# Designing a minibinder for an IDEAL domain-containing protein

The target is an IDEAL domain-containing protein from Bacillaceae.

Target sequence: MLNIKMLKPYYVKEDKRFIRVVLAYQYFSLFIDNELYQFVPMESREIIIDRQRKRVHNVFDIFVFQRGKNIVYVSVADLLQLPDFLQHLHSIVAPYYEKEEVELTKPEENETNEVILELEKNNLRRLIDQAIDSEDRDTFRVLTTTWNRMYS

Starting binder sequence: SEEERKEYEEMKEELEKALKLLKENGETLTPDMVYELFKKIRNPEARKKIFKMYDIAATKDPEERKRKVEFLIKVLEKIIEVLKKELS

This is the structural model for those sequences.
């Protein structure tokens, strides 16, 4: 039986389509069968809301929770079945729905660097997909070698 | 919707291919094997879920590779479980 112990955002980033609630181990924990488990950002670390559809986008993402040697894999879909998760999530995202349009988000300096790094990572992923779709094995190898050097 | 159901079926089938490769060849996975798998994976969300296979194939330390394989197997098994529930 799952219950939310704590769910608070580390920070929220947003654009025209998505509201992304970024999570950290200090602010996300569950009771699983009355035992306290702590979020570990080993896999997914965001809850992504689609503004247009007004629902969670990344339903099949997996959050990892740990208690000592015990590791539990909890999907976003699993969390969406919990009334207390929905209440917490609504409280976090409600202020961001009140905006009619997301202008250029002007994050603080550290957040700006994080955005640039994330855009670079997403662009590299796109180029790798492009190389696969065009059956360009040589480009694929160069790009995945770069990926492993920079992000592994 | 019917389009969502088709997408979930495709994603499940594609993740099952990735899971099979990891279980059978995870500890000997090469970049070429990952490349050949990805040519068969057309669903963008499925590609995102298995993206770590590039890192697994490049991991030289056998114990570290084994840990990464076991972890990704567990993640994929959970995602497939969720997809099956959504499709039922």
């Amino acid at each position: 039986m799952l219950n939310i112990k704590m769910l608070k955002p580390y920070y929220v980033k947003e654009d025209k389509r998505f509201i992304r609630v970024v999570l950290a181990y200090q602010y996300f924990s569950l009771f699983i069968d009355n035992e306290l488990y702590q979020f570990v950002p080993m896999e997914s670390r965001e809850i992504i809301i689609d503004r247009q559809r007004k629902r969670v986008h990344n339903v099949f993402d997996i959050f990892v929770f740990q208690r000592g040697k015990n590791i539990v894999y909890v999907s976003v879909a699993d969390l969406l079945q919990l009334p207390d998760f929905l209440q917490h999530l609504h409280s976090i995202v409600a202020p961001y729905y009140e905006k009619e349009e997301v202008e250029l988000t002007k994050p603080e300096e550290n957040e700006t660097n994080e955005v640039i790094l994330e855009l670079e990572k997403n662009n590299l992923r796109r180029l790798i997909d492009q190389a696969i779709d065009s059956e360009d094995r040589d480009t694929f190898r160069v790009l995945t070698t770069t990926w492993n050097r920079m992000y592994s | 919707s019917e389009e969502e159901r088709k997408e979930y079926e495709e994603m499940k089938e594609e993740l099952e291919k990735a899971l099979k490769l990891l279980k059978e060849n995870g500890e000997t996975l090469t970049p070429d094997m990952v490349y050949e798998l990805f040519k068969k994976i057309r669903n963008p969300e499925a590609r995102k879920k298995i993206f770590k296979m590039y890192d697994i194939a490049a991991t030289k330390d056998p114990e570290e590779r084994k840990r990464k394989v076991e972890f990704l197997i567990k993640v994929l098994e959970k995602i497939i479980e969720v997809l099956k529930k959504e499709l039922s």

All structures and effects on binding described here are predicted by computation, and none has been measured.

## Mutant 1

What happens when p.Lys49Phe and p.Ala58Val are made in binder helix 3?

Result: The pair is predicted to be very harmful, and the starting design remains the reference. Binder Lys49 lies against target Phe60 and forms a salt bridge with target Asp61, whereas phenylalanine finds no steady partner. Valine only grazes target Asn148, where alanine packed. Losing the charge pair may matter, but neither edit is tested alone.

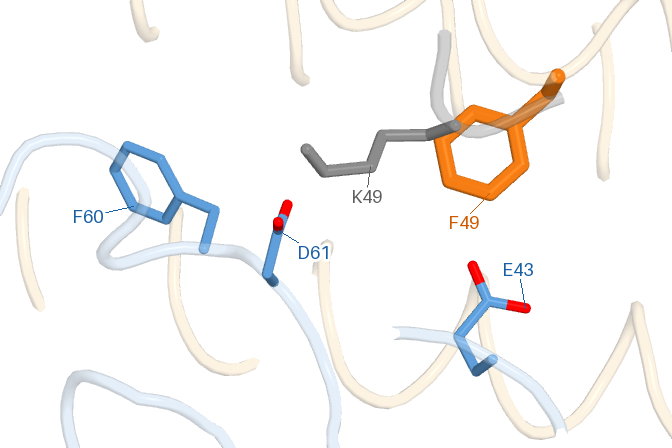
The p.Lys49Phe edit near target Glu43, Phe60 and Asp61, with the old side chain gray, the new one orange and target residues blue. Here and below, any dashes link polar atoms that lie close in one sampled model; the text counts only contacts that most of the models share.

## Mutant 2

How does the binder respond to p.Asp55Ala in helix 3 and p.Val75Gly in helix 4?

Result: This mutant scores far below the reference and cannot be placed reliably on the target. In the reference, binder Asp55 hydrogen bonds to target Asn148 and Ser152, while binder Val75 rests on target Glu43, Ile62 and Tyr73. Trimming both side chains plausibly loosens separate patches at once, and glycine may also weaken the helix.

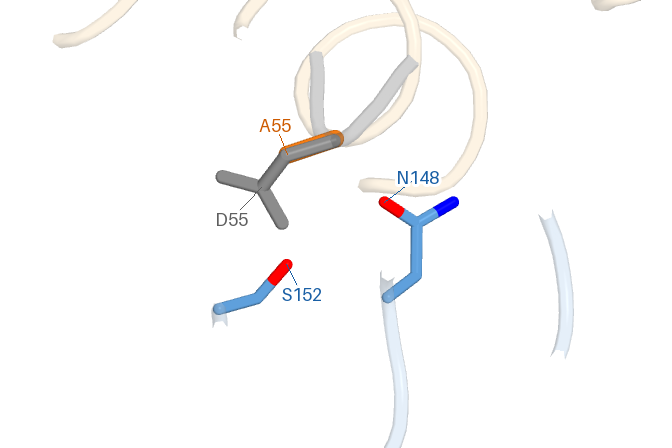
The p.Asp55Ala edit beside target Asn148 and Ser152.

## Mutant 3

What is the effect of p.Tyr8His in helix 1 with p.Pro31Leu in helix 2?

Result: The pair is predicted to improve binding, and this mutant becomes the reference. Histidine packs against target Phe60 as tyrosine did. Leucine keeps proline's light contact with target Phe140 and also brushes Thr144, while binder Arg47 gains packing on target Ile132. These small shifts do not reveal which edit helps.

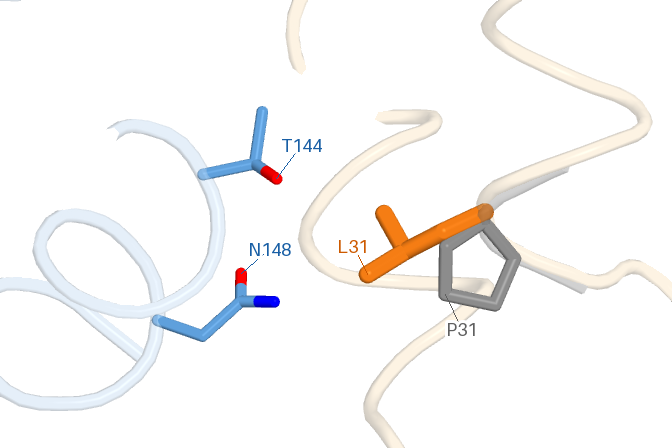
The p.Pro31Leu edit with target Thr144 and Asn148.

## Mutant 4

What follows from p.His8Tyr in helix 1 together with p.Ala58Gln in helix 3?

Result: Binding is predicted to be impaired, so the reference stands. Tyrosine again rests on target Phe60. Where alanine only skimmed target Asn148, glutamine hydrogen bonds to that residue, to Thr145 and to the Thr144 backbone, but binder Asp55 loses its packing on target Ser152. Either edit could be responsible, and extra hydrogen bonds evidently guarantee no gain.

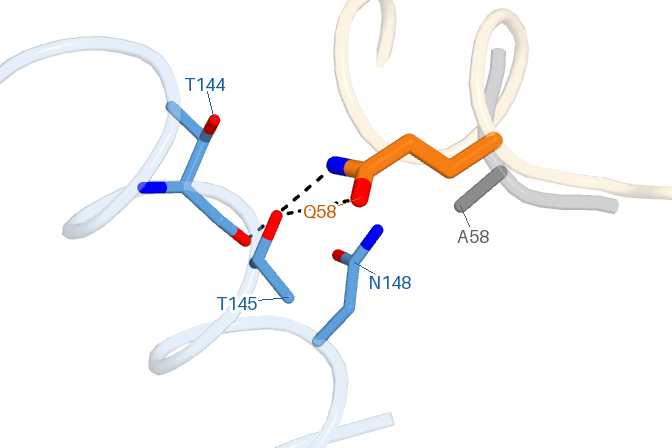
The p.Ala58Gln edit near target Thr144, Thr145 and Asn148.

## Mutant 5

How does a binder with p.Arg47Leu and p.Asp55His, both in helix 3, fare?

Result: It scores far below the reference, with no dependable bound arrangement. Leucine cannot replace the salt bridges from binder Arg47 to target Asp129 and Asp133, and histidine puts a bulky ring where aspartate bonded to target Ser152. Both changes may contribute.

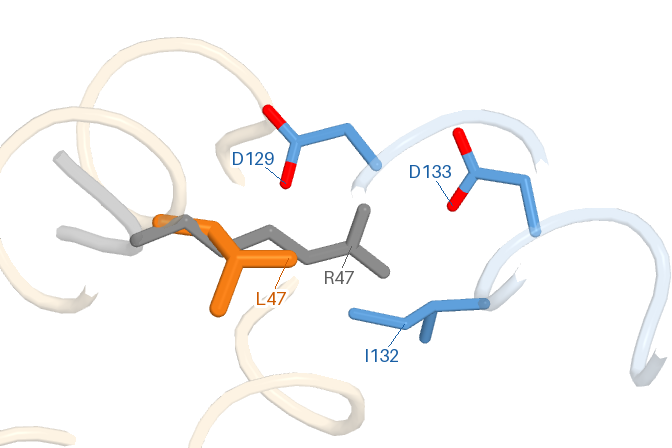
The p.Arg47Leu edit, laid onto the earlier design's pose, with target Asp129, Ile132 and Asp133.

## Mutant 6

What do p.Tyr35Phe in helix 2 and p.Arg47Ser in helix 3 do together?

Result: They are predicted to be harmful and are not kept. Phenylalanine retains tyrosine's contacts with target Arg137 and Phe140 and adds Ile132, Glu135 and Asp136. Serine, however, gives up the bridges to target Asp129 and Asp133 and merely grazes Arg125. The lost charge pairing probably outweighs the broader packing.

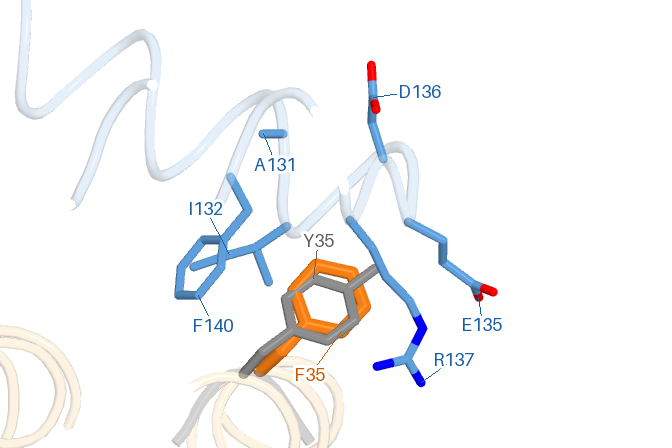
The p.Tyr35Phe edit among target Ile132, Glu135, Asp136, Arg137 and Phe140.

## Mutant 7

What if p.Tyr35Glu in helix 2 is combined with p.Asp55Ser in helix 3?

Result: The combination is predicted to impair binding severely. Neither new side chain holds a lasting contact, so the ring packing on target Arg137 and Phe140 and the hydrogen bond to target Ser152 disappear. Binder Asp32 also loses its bridge to target Arg137, suggesting a wider disturbance along helix 2.

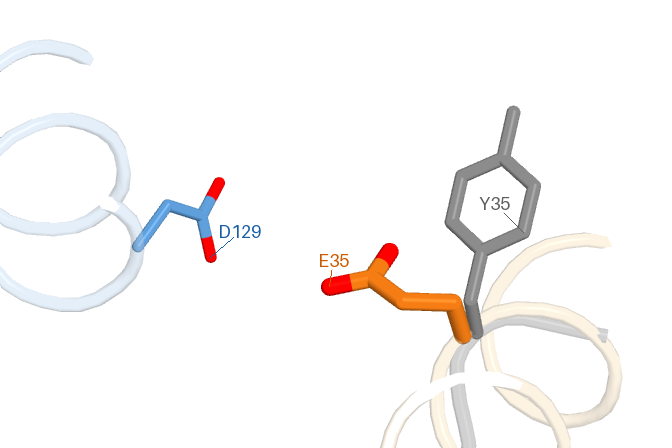
The p.Tyr35Glu edit with target Asp129, the old binder laid onto the new pose.

## Mutant 8

How does p.Val82Pro, in helix 4, affect the design?

Result: This edit is predicted to be very harmful, and the binder's position on the target becomes uncertain. Valine packs against target Phe60 in the reference. Proline lacks the backbone hydrogen that a helix uses for bonding, so it probably distorts the stretch facing that ring.

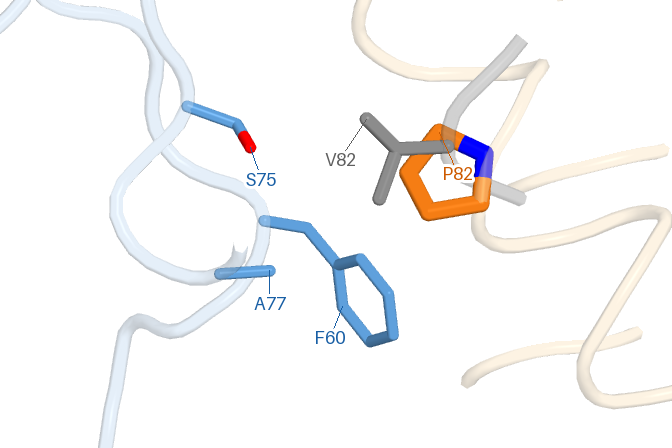
The p.Val82Pro edit near target Phe60, Ser75 and Ala77.

## Mutant 9

What does p.Tyr54Leu do in helix 3?

Result: The edit is predicted to be harmless but brings no clear gain, so the reference is unchanged. Tyrosine touches target Ile128, Phe140 and Thr144. Leucine keeps the latter two, trades Ile128 for Trp147 and makes a backbone hydrogen bond to target Asn148. An aromatic ring seems dispensable here.

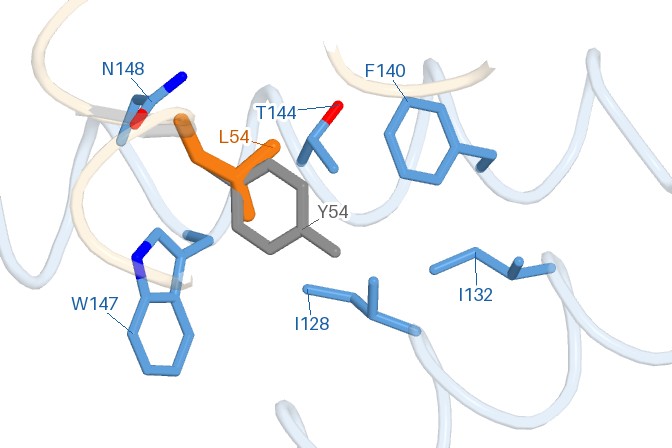
The p.Tyr54Leu edit among target Ile128, Phe140, Thr144, Trp147 and Asn148.

## Mutant 10

What about p.Tyr54Val at the same position?

Result: Valine scores above the reference and is carried forward. Of tyrosine's packing partners it keeps only target Thr144, and its backbone bonds to target Asn148. Leucine makes that bond too, so the contacts alone do not explain the gain. Perhaps a smaller side chain lets the helix settle more comfortably.

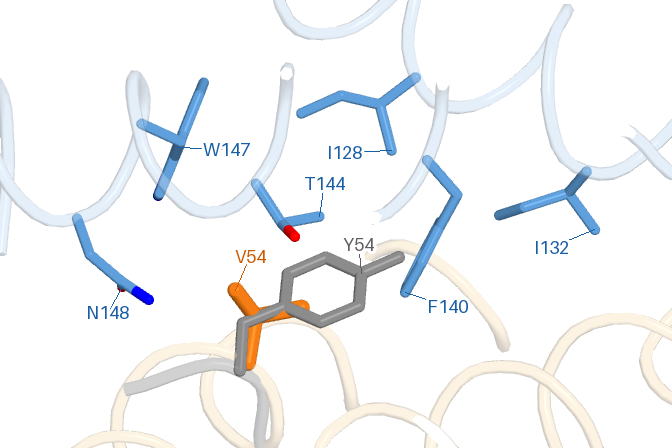
The p.Tyr54Val edit among target Ile128, Phe140, Thr144 and Asn148.

## Mutant 11

How does p.Phe71Trp in helix 4 compare with the reference?

Result: It scores about level and is not adopted. Tryptophan preserves packing on target Met42, Val64 and Tyr73, reaches target Ile71 and hydrogen bonds to target Glu43. Meanwhile, binder Val75 parts from target Ile62, and binder Lys39 stops packing on target Glu135. The gains and losses may cancel.

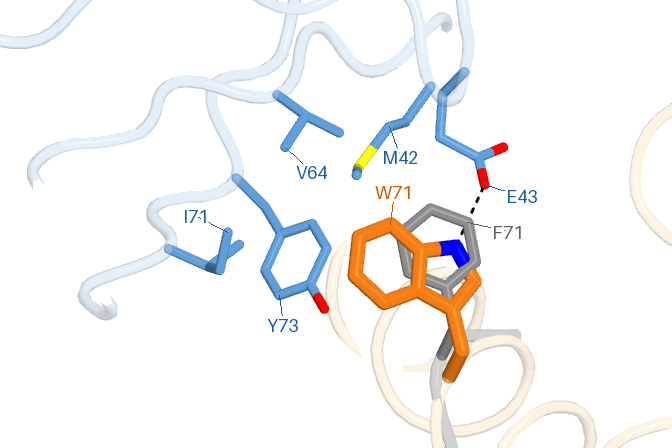
The p.Phe71Trp edit with target Met42, Glu43, Val64, Ile71 and Tyr73.

## Mutant 12

What comes of pairing p.Lys49Gln in helix 3 with p.Val82Pro in helix 4?

Result: Predicted binding is greatly impaired. Glutamine turns the salt bridge with target Asp61 into a hydrogen bond, while binder positions 82 and 86 both lose their hold on target Phe60. Proline was very harmful by itself and could account for the drop, leaving glutamine's effect unknown.

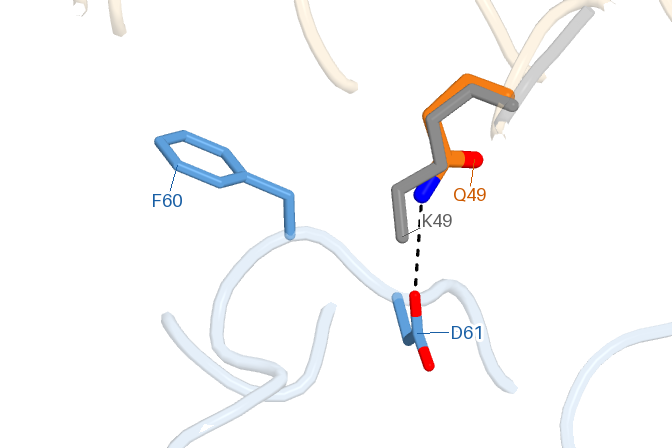
The p.Lys49Gln edit beside target Phe60 and Asp61.

## Mutant 13

What is the outcome of p.Phe38Arg in helix 2 plus p.Lys74Glu in helix 4?

Result: The mutant scores far below the reference. Arginine stays on target Ile132 and gains a bridge to Asp129 but leaves Phe140, and binder Tyr35 and Lys39 lose contacts with target Glu135. Glutamate lies against target Tyr73 as lysine did. A charge on the nonpolar Ile132 and Phe140 patch may be costly, though the charge reversal at binder position 74 could contribute.

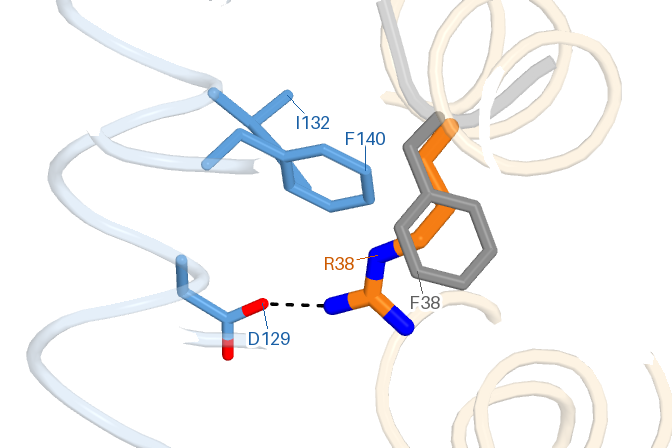
The p.Phe38Arg edit near target Asp129, Ile132 and Phe140.

## Mutant 14

How do p.Val34Ala in helix 2 and p.Leu83Val in helix 4 play out?

Result: Together they are predicted to be harmless, and the reference stays. Binder Val34 has only a glancing contact with target Phe140, so alanine probably has little to lose. At binder position 83, valine remains nonpolar and still reaches target Phe60.

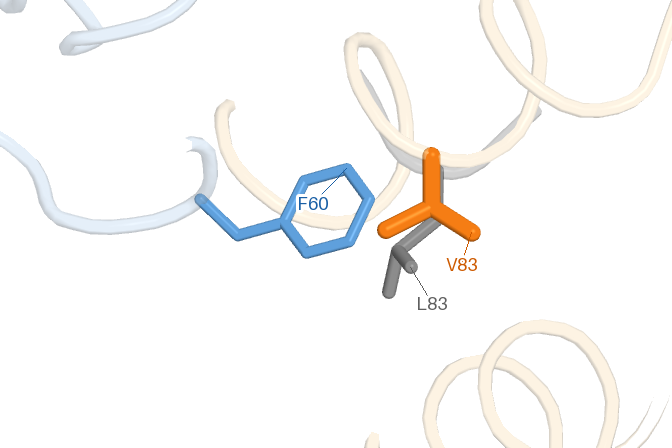
The p.Leu83Val edit beside target Phe60.

## Mutant 15

What happens with p.Arg47Glu alone in helix 3?

Result: This charge reversal is predicted to impair binding. Arginine bridges to target Asp129 and Asp133 and leans on Ile132. Glutamate pairs with target Arg125 instead but sits near the negative Asp129. As a single edit, it supports the inference that this acidic patch prefers a positive partner.

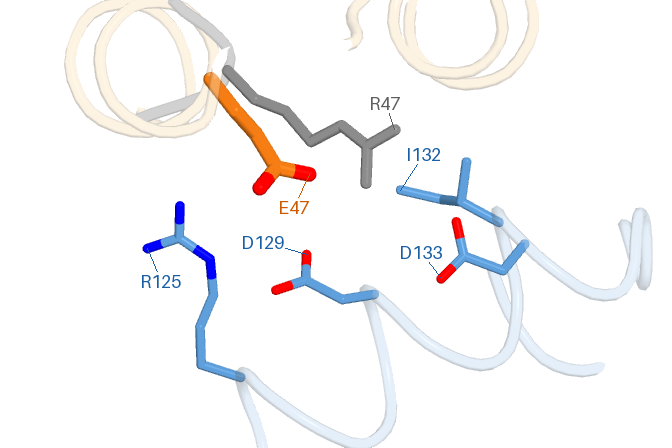
The p.Arg47Glu edit with target Arg125, Asp129, Ile132 and Asp133.

## Mutant 16

What do p.Lys74Tyr and p.Ile79Phe do in helix 4?

Result: The pair is predicted to be strongly harmful. Tyrosine keeps lysine's packing on target Tyr73 and adds a bond to its backbone, while position 79 switches from target Ile62 to Phe60. Binder Phe71 and Val75 lose packing on target Met42 and Glu43, respectively. The added bulk may shift the helix.

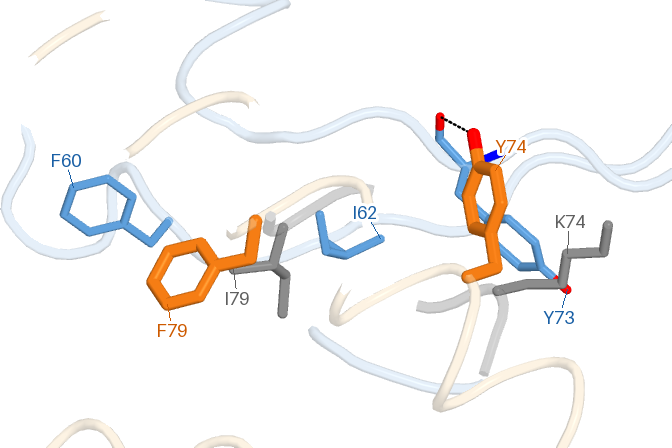
The p.Ile79Phe and p.Lys74Tyr edits with target Phe60, Ile62 and Tyr73.

## Mutant 17

How does the design respond to p.Phe51Ile in helix 3 and p.Lys78Glu in helix 4?

Result: It scores below the reference. Isoleucine retains target Trp147 but misses Arg125 and Ile128. Glutamate still touches target Ile62, yet leaves Tyr73 and puts a like charge beside target Asp78, lysine's salt-bridge partner. Reduced packing and repulsion are both plausible causes.

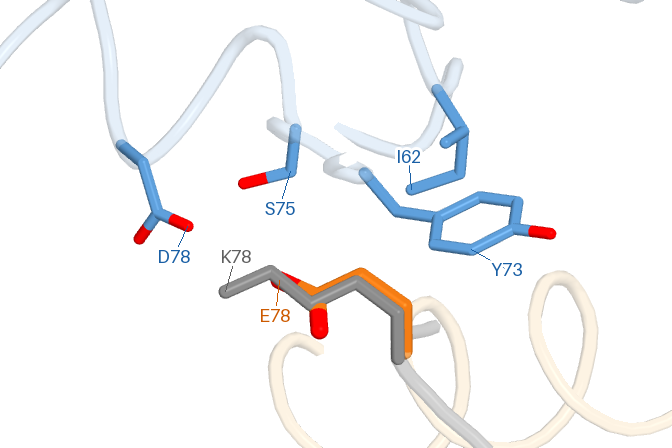
The p.Lys78Glu edit near target Ile62, Tyr73, Ser75 and Asp78.

## Mutant 18

What follows from p.Phe38Leu in helix 2 with p.Lys48Asp in helix 3?

Result: The pair is predicted to be helpful, and both edits join the reference. Leucine preserves phenylalanine's packing on target Ile132 and Phe140. Aspartate forms a salt bridge with target Arg125, which the like-charged lysine hardly touched. Better charge matching is a likely explanation, although the two edits are not separated.

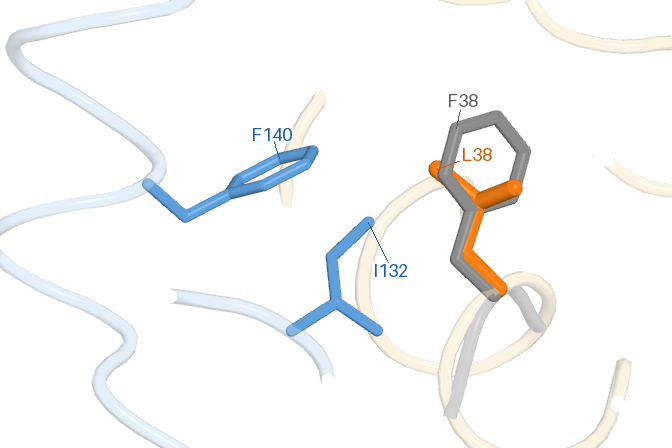
The p.Phe38Leu edit beside target Ile132 and Phe140.

## Mutant 19

What is the effect of p.Glu4Gln in helix 1 with p.Val82Lys in helix 4?

Result: These edits are predicted to impair binding greatly and are dropped. Glutamine loses the salt bridge to target Arg55. Lysine keeps valine's contact with target Phe60 and bridges to target Asp78, but binder Lys49 comes off Phe60. The cost may lie in the lost bridge, the new charge beside the ring, or both.

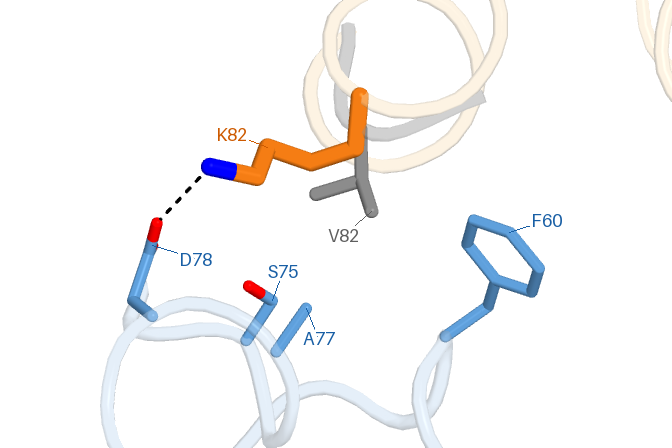
The p.Val82Lys edit near target Phe60, Ser75, Ala77 and Asp78.

## The final design and what this target wants

The best design is mutant 18, which carries p.Tyr8His, p.Pro31Leu, p.Phe38Leu, p.Lys48Asp and p.Tyr54Val. It scores far above the start, and its interface is predicted with confidence.

Final binder sequence: SEEERKEHEEMKEELEKALKLLKENGETLTLDMVYELLKKIRNPEARDKIFKMVDIAATKDPEERKRKVEFLIKVLEKIIEVLKKELS

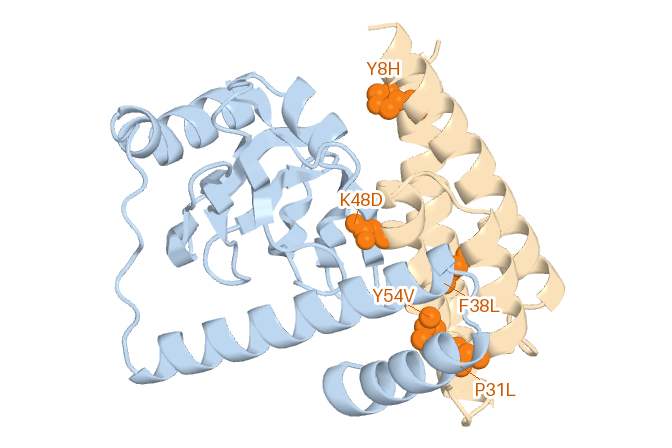
The whole final complex, with the target pale blue, the binder pale orange and side chains that differ from the start as orange spheres.

The predictions favor covering two largely nonpolar regions. In one, binder His8, Met11, Val82 and Leu83 gather around target Phe60, while binder Phe71, Val75 and Ile79 cover target Met42, Ile62, Val64 and Tyr73. Tryptophan at binder position 71 and valine at 83 appear tolerated. In the other, around target Ile128, Ile132, Phe140, Thr144 and Trp147, the favored binder has aromatic rings at 35 and 51, leucines at 31 and 38, and a compact valine at 54.

Around this packing, the predictions favor complementary charges. The clearest case is binder Arg47 facing target Asp129 and Asp133. Paired edits also suggest keeping binder Glu4 and Asp48 opposite target Arg55 and Arg125, binder Lys49 and Lys78 opposite target Asp61 and Asp78, and binder Asp55 beside target Ser152.

They disfavor proline at binder position 82 and a negative charge at 47. With less certainty, they also argue against glycine at 75, charged residues at 35 or 38, and large rings at both 74 and 79. Added contacts alone are a poor guide: the favored design keeps its helices intact, fits the nonpolar patches and matches the charges around them.